The target is a 4'-phosphopantetheinyl transferase superfamily protein from Flavobacterium.

Target sequence: MIGNDVIDLSVARLESNWQRPGFLNKIFSVKEQFYIETAKDQEQMVWKLWSQKEAAYKIFNRETGTRVFNPIQFECSIDTSVFGKVNFKDKIFFTKTVIDNDKIYTIAVTDPKYFSSVLELKKDHKILKKEGLPFIRNEELGFDYPISVTHHGKFWQAVMLDENCIV

Starting antibody Fv, each chain numbered sequentially: VH: DVQLVESGGGLVQPGGSRKLSCSASGFTFKDYNMHWVRQAPEKGLEWVAYILVGSSATYYADTVKGRFTISRDDPKNTLFLQMTSLRSEDTAMYYCVRADNGISNRLMDFWGQGTTLTVSS VL: DIVMTQATSSVPVTPGESVSISCRSSKSVQRFLGTNFLYWFLQRPGQSPQLLIYRASNRFSGVPDRFSGSGSGTAFTLTISRLEAEDVGVYYCMQDYQIPRTFGAGTKLELK

A model of the two together, with the target as the first chain:
Amino acid sequence: MIGNDVIDLSVARLESNWQRPGFLNKIFSVKEQFYIETAKDQEQMVWKLWSQKEAAYKIFNRETGTRVFNPIQFECSIDTSVFGKVNFKDKIFFTKTVIDNDKIYTIAVTDPKYFSSVLELKKDHKILKKEGLPFIRNEELGFDYPISVTHHGKFWQAVMLDENCIV
Amino acid sequence: DVQLVESGGGLVQPGGSRKLSCSASGFTFKDYNMHWVRQAPEKGLEWVAYILVGSSATYYADTVKGRFTISRDDPKNTLFLQMTSLRSEDTAMYYCVRADNGISNRLMDFWGQGTTLTVSS
Amino acid sequence: DIVMTQATSSVPVTPGESVSISCRSSKSVQRFLGTNFLYWFLQRPGQSPQLLIYRASNRFSGVPDRFSGSGSGTAFTLTISRLEAEDVGVYYCMQDYQIPRTFGAGTKLELK
Repeated sequence: MIGNDVIDLSVARLESNWQRPGFLNKIFSVKEQFYIETAKDQEQMVWKLWSQKEAAYKIFNRETGTRVFNPIQFECSIDTSVFGKVNFKDKIFFTKTVIDNDKIYTIAVTDPKYFSSVLELKKDHKILKKEGLPFIRNEELGFDYPISVTHHGKFWQAVMLDENCIV
Repeated sequence: DVQLVESGGGLVQPGGSRKLSCSASGFTFKDYNMHWVRQAPEKGLEWVAYILVGSSATYYADTVKGRFTISRDDPKNTLFLQMTSLRSEDTAMYYCVRADNGISNRLMDFWGQGTTLTVSS
Repeated sequence: DIVMTQATSSVPVTPGESVSISCRSSKSVQRFLGTNFLYWFLQRPGQSPQLLIYRASNRFSGVPDRFSGSGSGTAFTLTISRLEAEDVGVYYCMQDYQIPRTFGAGTKLELK
């Protein structure tokens, strides 16, 4: 029900040439390329849209077990500078992106009401894995909370949905 | 600069109706969850109602359920509180309150100046 | 509903001193991973409330470091070190552990 992705722009600039021929056509639809072309900061828009696709894919991967990621199939739309959507087939994922200096951080959820239920986790929490999927165990309740973990460059982030905030 | 300006208060008789408005400026209103919070004379603060982005859900305190309706008009940057069946206990300063749009959208980070509703015969 | 109790309604204060304000909840406001959904607001005379502390111990943007929050579960404290005259007003705690969100009755700081 939740996914995340963080981009360190200072590292992304060194690792990737998004302006090379074929890059945009492989990853982005015509609609998404229009967002990039008309943005005041085109590089920031490229990585923002990428982070939306990655965050939504993490939800899809957990729900289906599918490990194949074809970014162009996860088509983004932008509602505001903060909120957007990702469409994959008949599914809609809702995104929120916070941009601060070189950090682009996107959260994806299956229902926009879940944005108020997001909890951030620190590295010192005991993170467990089952079939490559991270979770946190509540031993008192005997329940496993699925989590999403992302890191890039100097940033590490982990999130889950709060057990009691869905209302 | 962020501004929230409430209006529509004043004197109303018990059993009456009133619609409060809150005009927002200086931020992208449609991106923020919004609250109404009231403060009665000689009483503390009481949370009244909450509306999510896109009007996707609304929540109410038990004291106002069935009588009050929170709504928003995002194109007009306006939050509303429709109040009916008003009681003397509803007499208060009513604040329009913004929730932040950070990771959790849970901080009541900006409060308007308030509008006073008086329910008296 | 979670009842928030601020046992002290008024505290006379002198600038330069430290003061502590207590808040207790009728039910734990702590999630299983340790996050406390407890918030502190200040309402200065004639003004709207303003956020000071979120999640028990984090200062909101622009809040001076003389304000600190502590506590967990059901018992919380706001401490003001080196109190300034502008710190007078009514301090409210609030929980956001569950709906409805609920406030304490307030603790008024007054000079003298």

All structures and binding outcomes here are computer predictions, judged by a model's score for the interface, and none is measured.

Step 1. What happens when heavy p.Asp31Tyr and p.Leu52Tyr are made together?

Result: Predicted affinity falls sharply, and the starting design remains the working design. Heavy Asp31, in CDR-H1, hydrogen-bonds to target Thr80 and rests against Phe83, while heavy Leu52, in CDR-H2, meets target Lys113. The model cannot place the variant reliably. Bulky rings may crowd either site, but their effects cannot be separated.

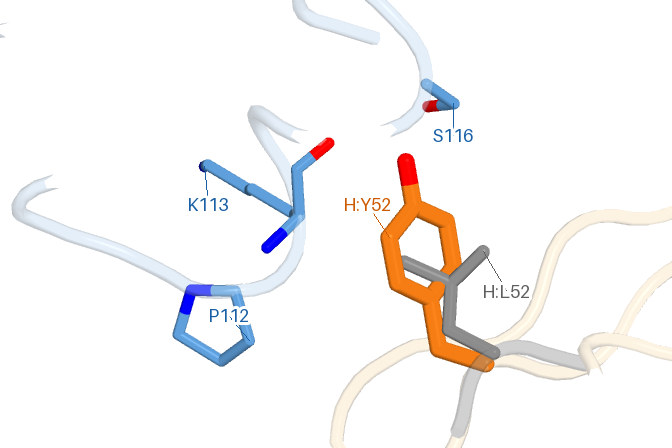
Heavy p.Leu52Tyr, overlaid on the earlier pose near target Pro112, Lys113 and Ser116, with the old side chain gray, the new one orange and target residues blue. Each close-up shows one of several predicted models, with close polar atoms joined by dashes; some don't hold up in repeat predictions, and the text doesn't count them.

Step 2. What does heavy p.Gly54Phe do in CDR-H2?

Result: The variant is superior by the score and becomes the working design. Glycine has no lasting contact, whereas phenylalanine lies against target Phe83 and Pro112. Covering these nonpolar rings probably outweighs the accompanying loss of the salt bridge from heavy Arg106 to target Asp162.

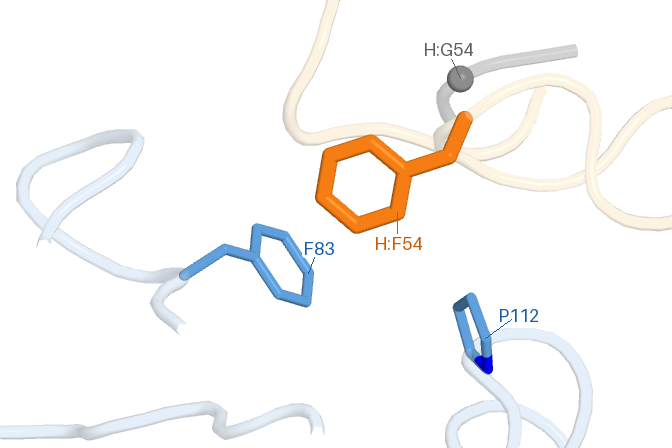
Heavy p.Gly54Phe with target Phe83 and Pro112.

Step 3. How does heavy p.Asn33Gly, in CDR-H1, fare?

Result: Predicted affinity holds level, so the edit is left behind. The asparagine's hydrogen bond to target Ser116 disappears, while heavy Arg106 regains its salt bridge. Either the two offset each other or neither matters much.

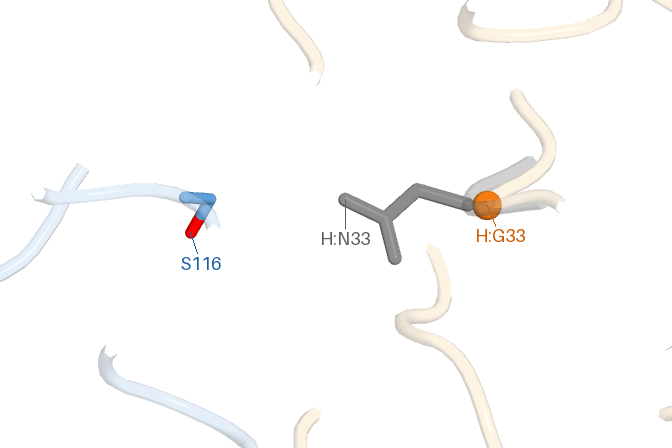
Heavy p.Asn33Gly with target Ser116.

Step 4. What comes of heavy p.Asn101Leu in CDR-H3?

Result: The edit is computed to be neutral and is not kept. Asparagine only grazes target Lys96, and leucine merely brushes Val82, Lys96 and Val98, probably burying too little surface to help. Elsewhere, light Leu33 gains a backbone hydrogen bond to target His125, and heavy Ile103 leaves target Val98.

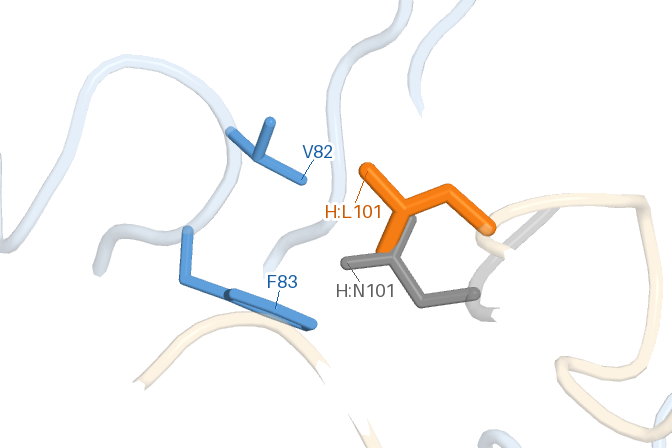
Heavy p.Asn101Leu with target Val82 and Phe83.

Step 5. What is the effect of light p.Phe32Glu in CDR-L1?

Result: The variant is less likely to bind, by the model, and is dropped. Phenylalanine nestles against target Ile136, Asn138 and Tyr145; glutamate gives these up and meets Leu141. A negative charge may be unwelcome on this partly nonpolar patch near target Glu163.

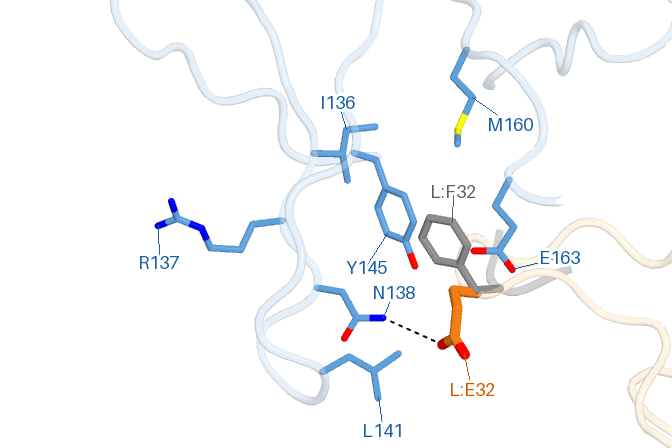
Light p.Phe32Glu with target Ile136, Asn138, Leu141, Tyr145 and Glu163.

Step 6. How do light p.Phe37Met and p.Asp96Thr fare together?

Result: The score is essentially unchanged, as is the working design. In CDR-L1, methionine loses the ring's contact with target Leu119, which light Arg31 now reaches, perhaps compensating. In CDR-L3, threonine skims target Val167 where aspartate had no regular partner. Heavy Gly102 also loses its backbone hydrogen bond to target Lys96.

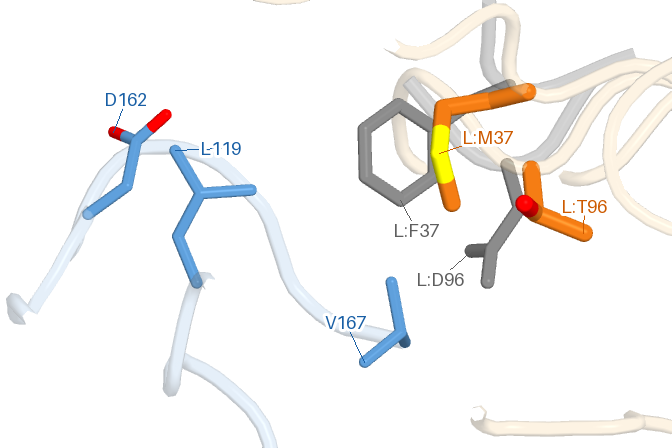
Light p.Phe37Met and p.Asp96Thr with target Leu119, Asp162 and Val167.

Step 7. What does heavy p.Lys30Arg change in CDR-H1?

Result: Predicted affinity stays about the same, and the edit is set aside. Arginine keeps the lysine's contact with target Thr80 and adds a hydrogen bond to the Asp79 backbone. Such a bond on a loop may be worth little more than the bonds to water it replaces.

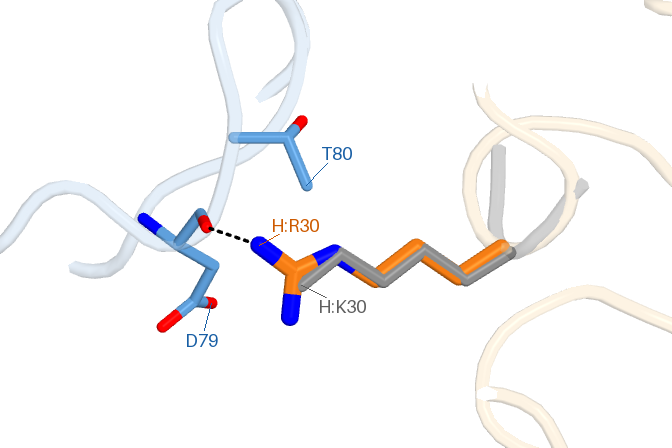
Heavy p.Lys30Arg with target Asp79 and Thr80.

Step 8. What follows from light p.Phe32Ser?

Result: By the model, binding is about as likely as before, and phenylalanine stays. Serine trades the ring's packing for a hydrogen bond to target Tyr145. Neighboring light Leu33 leaves target Leu121 but gains Tyr145 and a backbone bond to His125, and the heavy Arg106 salt bridge returns. The ring is thus replaceable, suggesting that glutamate's penalty owes more to its charge than to lost packing.

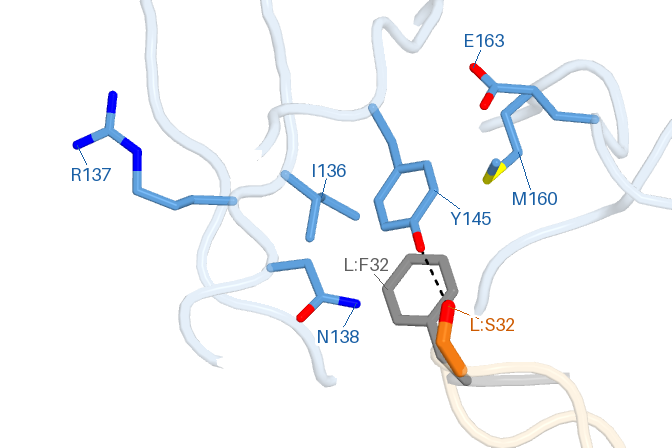
Light p.Phe32Ser with target Ile136, Asn138 and Tyr145.

Step 9. What happens when heavy p.Leu52Phe accompanies p.Ile103Glu?

Result: The pair is computed to be unfavorable and is discarded. At heavy 52, phenylalanine keeps target Lys113 but exchanges Ser116 for Val167. Heavy Ile103, in CDR-H3, sits among target Val98, Tyr105, Ile107 and Glu120, whereas glutamate retains only a glancing contact with Lys96. An acid seems poorly suited to a largely nonpolar site that already holds Glu120, though either edit could cause the decline.

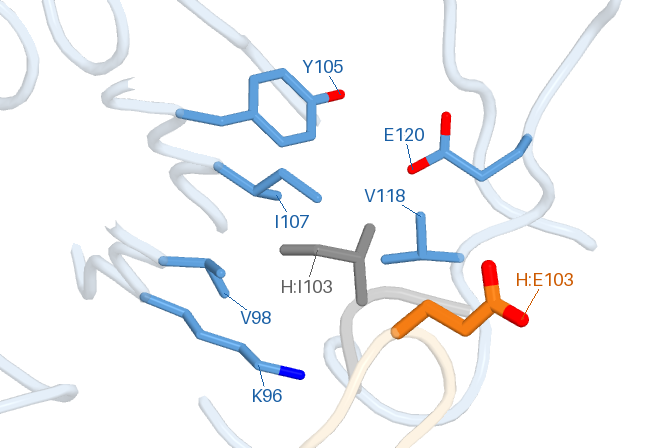
Heavy p.Ile103Glu with target Lys96, Val98, Tyr105, Ile107 and Glu120.

Step 10. How does the design respond to heavy p.Asp31Gly?

Result: The variant is far inferior by the score, so aspartate stays. Aspartate hydrogen-bonds to target Thr80 and fits against Thr80, Val82 and Phe83; glycine leaves only a faint touch on Phe83. This side chain appears to be an anchor, which would also fit the outcome of step 1.

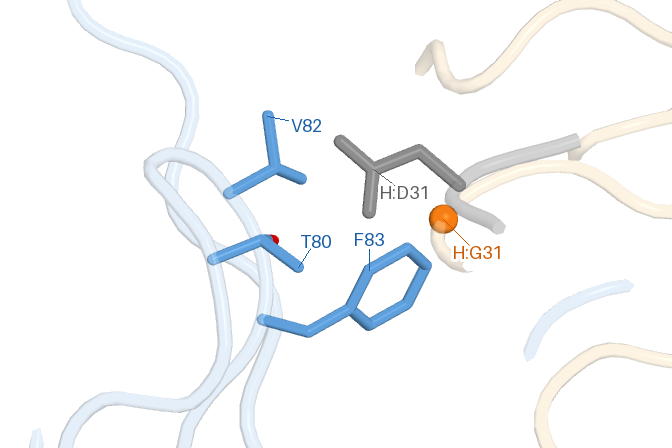
Heavy p.Asp31Gly with target Thr80, Val82 and Phe83.

Step 11. What does light p.Arg31Lys do in CDR-L1?

Result: Predicted affinity scarcely moves, and arginine is retained. Lysine preserves the salt bridge to target Asp162 but loses arginine's packing against Asp162 and Asn164, while heavy Asn33 loses its bond to target Ser116. Either positive side chain seems adequate beside this acidic loop.

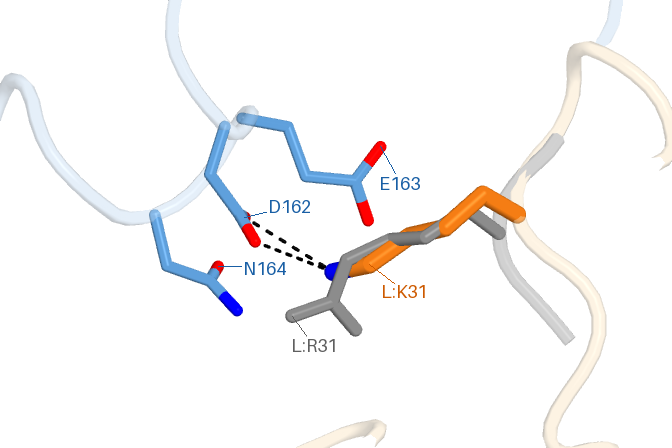
Light p.Arg31Lys with target Asp162, Glu163 and Asn164.

Step 12. What comes of combining heavy p.Lys30Ala and p.Asn33Asp?

Result: Predicted affinity rises, and both edits enter the working design. Alanine gives up the lysine's contact with target Thr80 and just reaches Phe83. Aspartate stays at the fringe of target Ser116 without the asparagine's hydrogen bond, and light Leu33 leaves target Leu121. These contacts do not explain the gain. A more negative CDR-H1 might suit target Lys96 and Lys113, but neither edit can be credited alone.

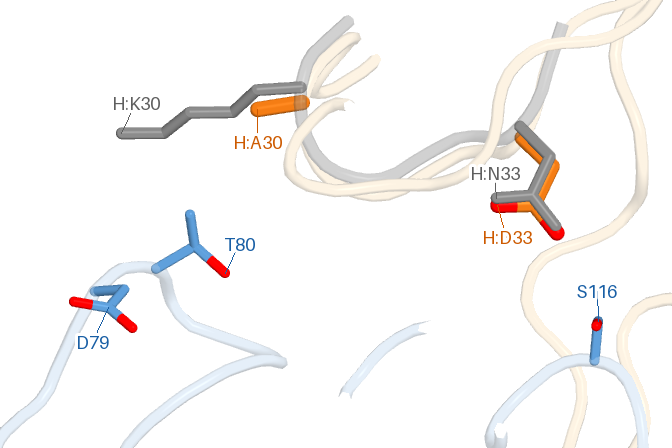
Heavy p.Lys30Ala and p.Asn33Asp with target Asp79, Thr80 and Ser116.

Step 13. How do heavy p.Ser55Asp and light p.Phe37Met perform together?

Result: The variant is inferior by the score, and neither edit is kept. Heavy 55, in CDR-H2, has no persistent contact as serine or aspartate. Methionine again loses target Leu119, this time with no reported help from light Arg31, and heavy Arg106 leaves target Cys165. Since methionine was tolerated with a different partner in step 6, the cause remains uncertain.

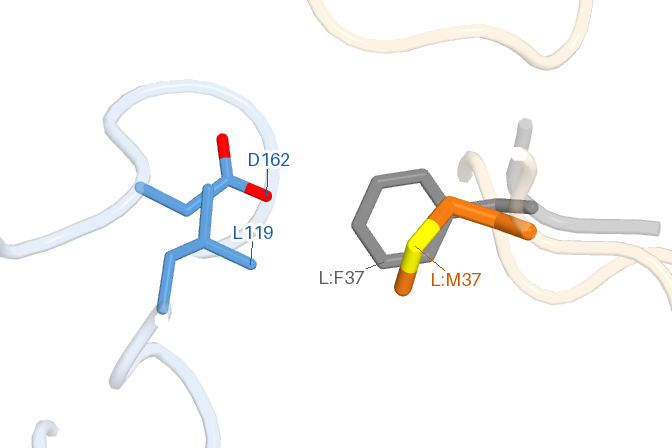
Light p.Phe37Met with target Leu119 and Asp162.

Step 14. What is the effect of heavy p.Tyr59Ala in CDR-H2?

Result: The variant is more likely to bind, by the model, and takes over as the working design. Alanine forfeits the tyrosine's contact with target Val167. However, heavy Leu52 now meets target Ser116, heavy Ser56 hydrogen-bonds to the target Lys113 backbone, and heavy Arg106 bridges to target Asp162 again. Removing the ring may let CDR-H2 settle closer to the helix bearing Lys113.

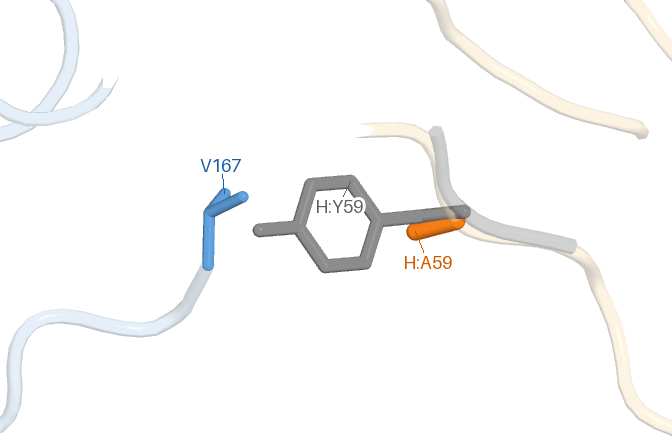
Heavy p.Tyr59Ala with target Val167.

Step 15. What happens with heavy p.Leu52His?

Result: Predicted affinity falls, so leucine remains. Like phenylalanine earlier, histidine keeps target Lys113 and swaps Ser116 for Val167. Heavy Ser104 and Arg106 gain hydrogen bonds to the target backbone, but heavy Asn105 loses its bond to target Lys96. Leucine probably fits this helix better than a flat ring does, consistent with steps 1 and 9, although only histidine is tested alone.

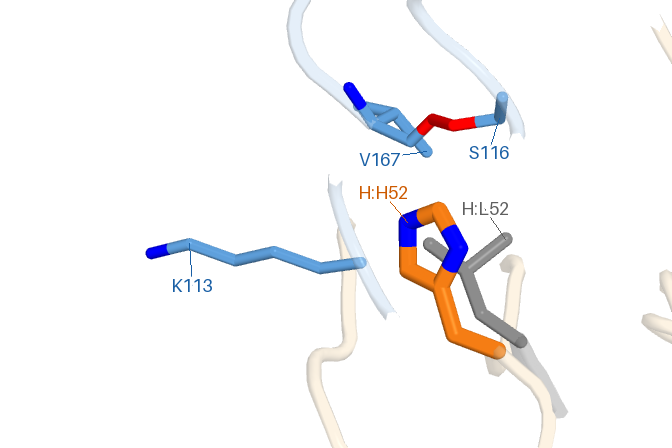
Heavy p.Leu52His with target Lys113, Ser116 and Val167.

Step 16. What does light p.Leu33Ile change in CDR-L1?

Result: The edit is computed to make little difference and is not adopted. Leucine touches target His125 and Ile136, while isoleucine shifts to Leu119 and Leu121. Light Phe32 picks up target Met160, and heavy Ile103 regains Val98. One set of largely nonpolar contacts seems to replace another of similar worth.

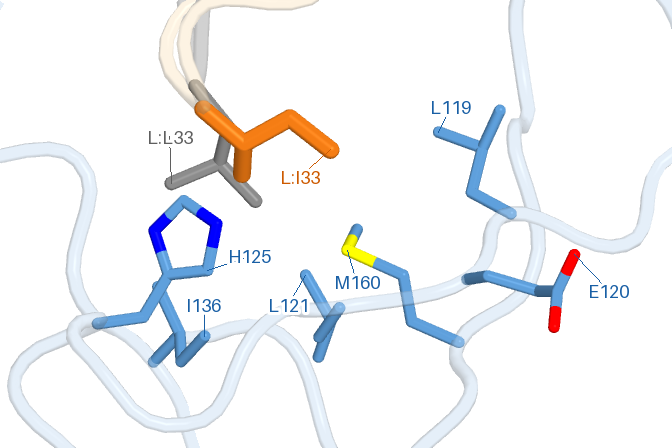
Light p.Leu33Ile with target Leu119, Leu121, His125 and Ile136.

The best design overall comes from step 14 and carries heavy p.Lys30Ala, p.Asn33Asp, p.Gly54Phe and p.Tyr59Ala. It is far superior to the start by the score, and its interface is modelled with confidence.

Final sequence: VH: DVQLVESGGGLVQPGGSRKLSCSASGFTFADYDMHWVRQAPEKGLEWVAYILVFSSATAYADTVKGRFTISRDDPKNTLFLQMTSLRSEDTAMYYCVRADNGISNRLMDFWGQGTTLTVSS VL: DIVMTQATSSVPVTPGESVSISCRSSKSVQRFLGTNFLYWFLQRPGQSPQLLIYRASNRFSGVPDRFSGSGSGTAFTLTISRLEAEDVGVYYCMQDYQIPRTFGAGTKLELK

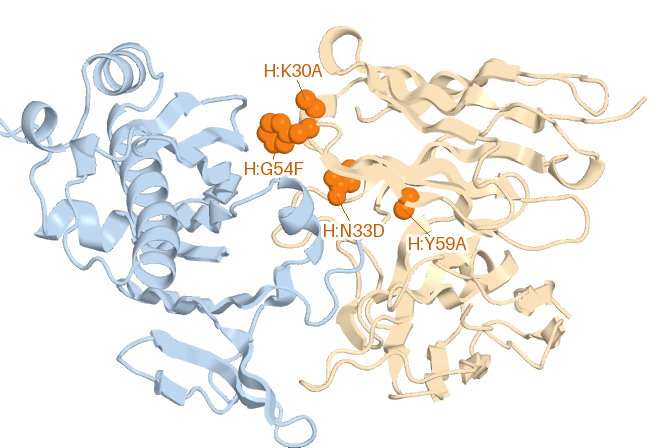
The final complex, with the target pale blue, the binder pale orange and side chains that differ from the start as orange spheres.

Against this target, the predictions favor aspartate at heavy 31 to hydrogen-bond with target Thr80, an aromatic ring at heavy 54 to cover target Phe83 and Pro112, and leucine at heavy 52 against target Lys113 and Ser116. They also favor a small residue at heavy 59, and alanine at heavy 30 paired with aspartate at heavy 33.

In CDR-H3, the favored design sets nonpolar Ile103 against target Tyr105, Val118 and Glu120, with Gly102 and Asn105 hydrogen-bonding to target Lys96. Positive side chains at heavy 106 and light 31 pair with target Asp162. Light Phe32, Leu33 and Phe37 cover the surface around target Ile136, Tyr145 and Leu119, with serine tolerated at 32 and isoleucine at 33.

The predictions argue against glycine at heavy 31, histidine at heavy 52 and glutamate at light 32. On the weaker evidence of paired edits, they also discourage tyrosine at heavy 31, larger rings at heavy 52, glutamate at heavy 103, and aspartate at heavy 55 combined with methionine at light 37.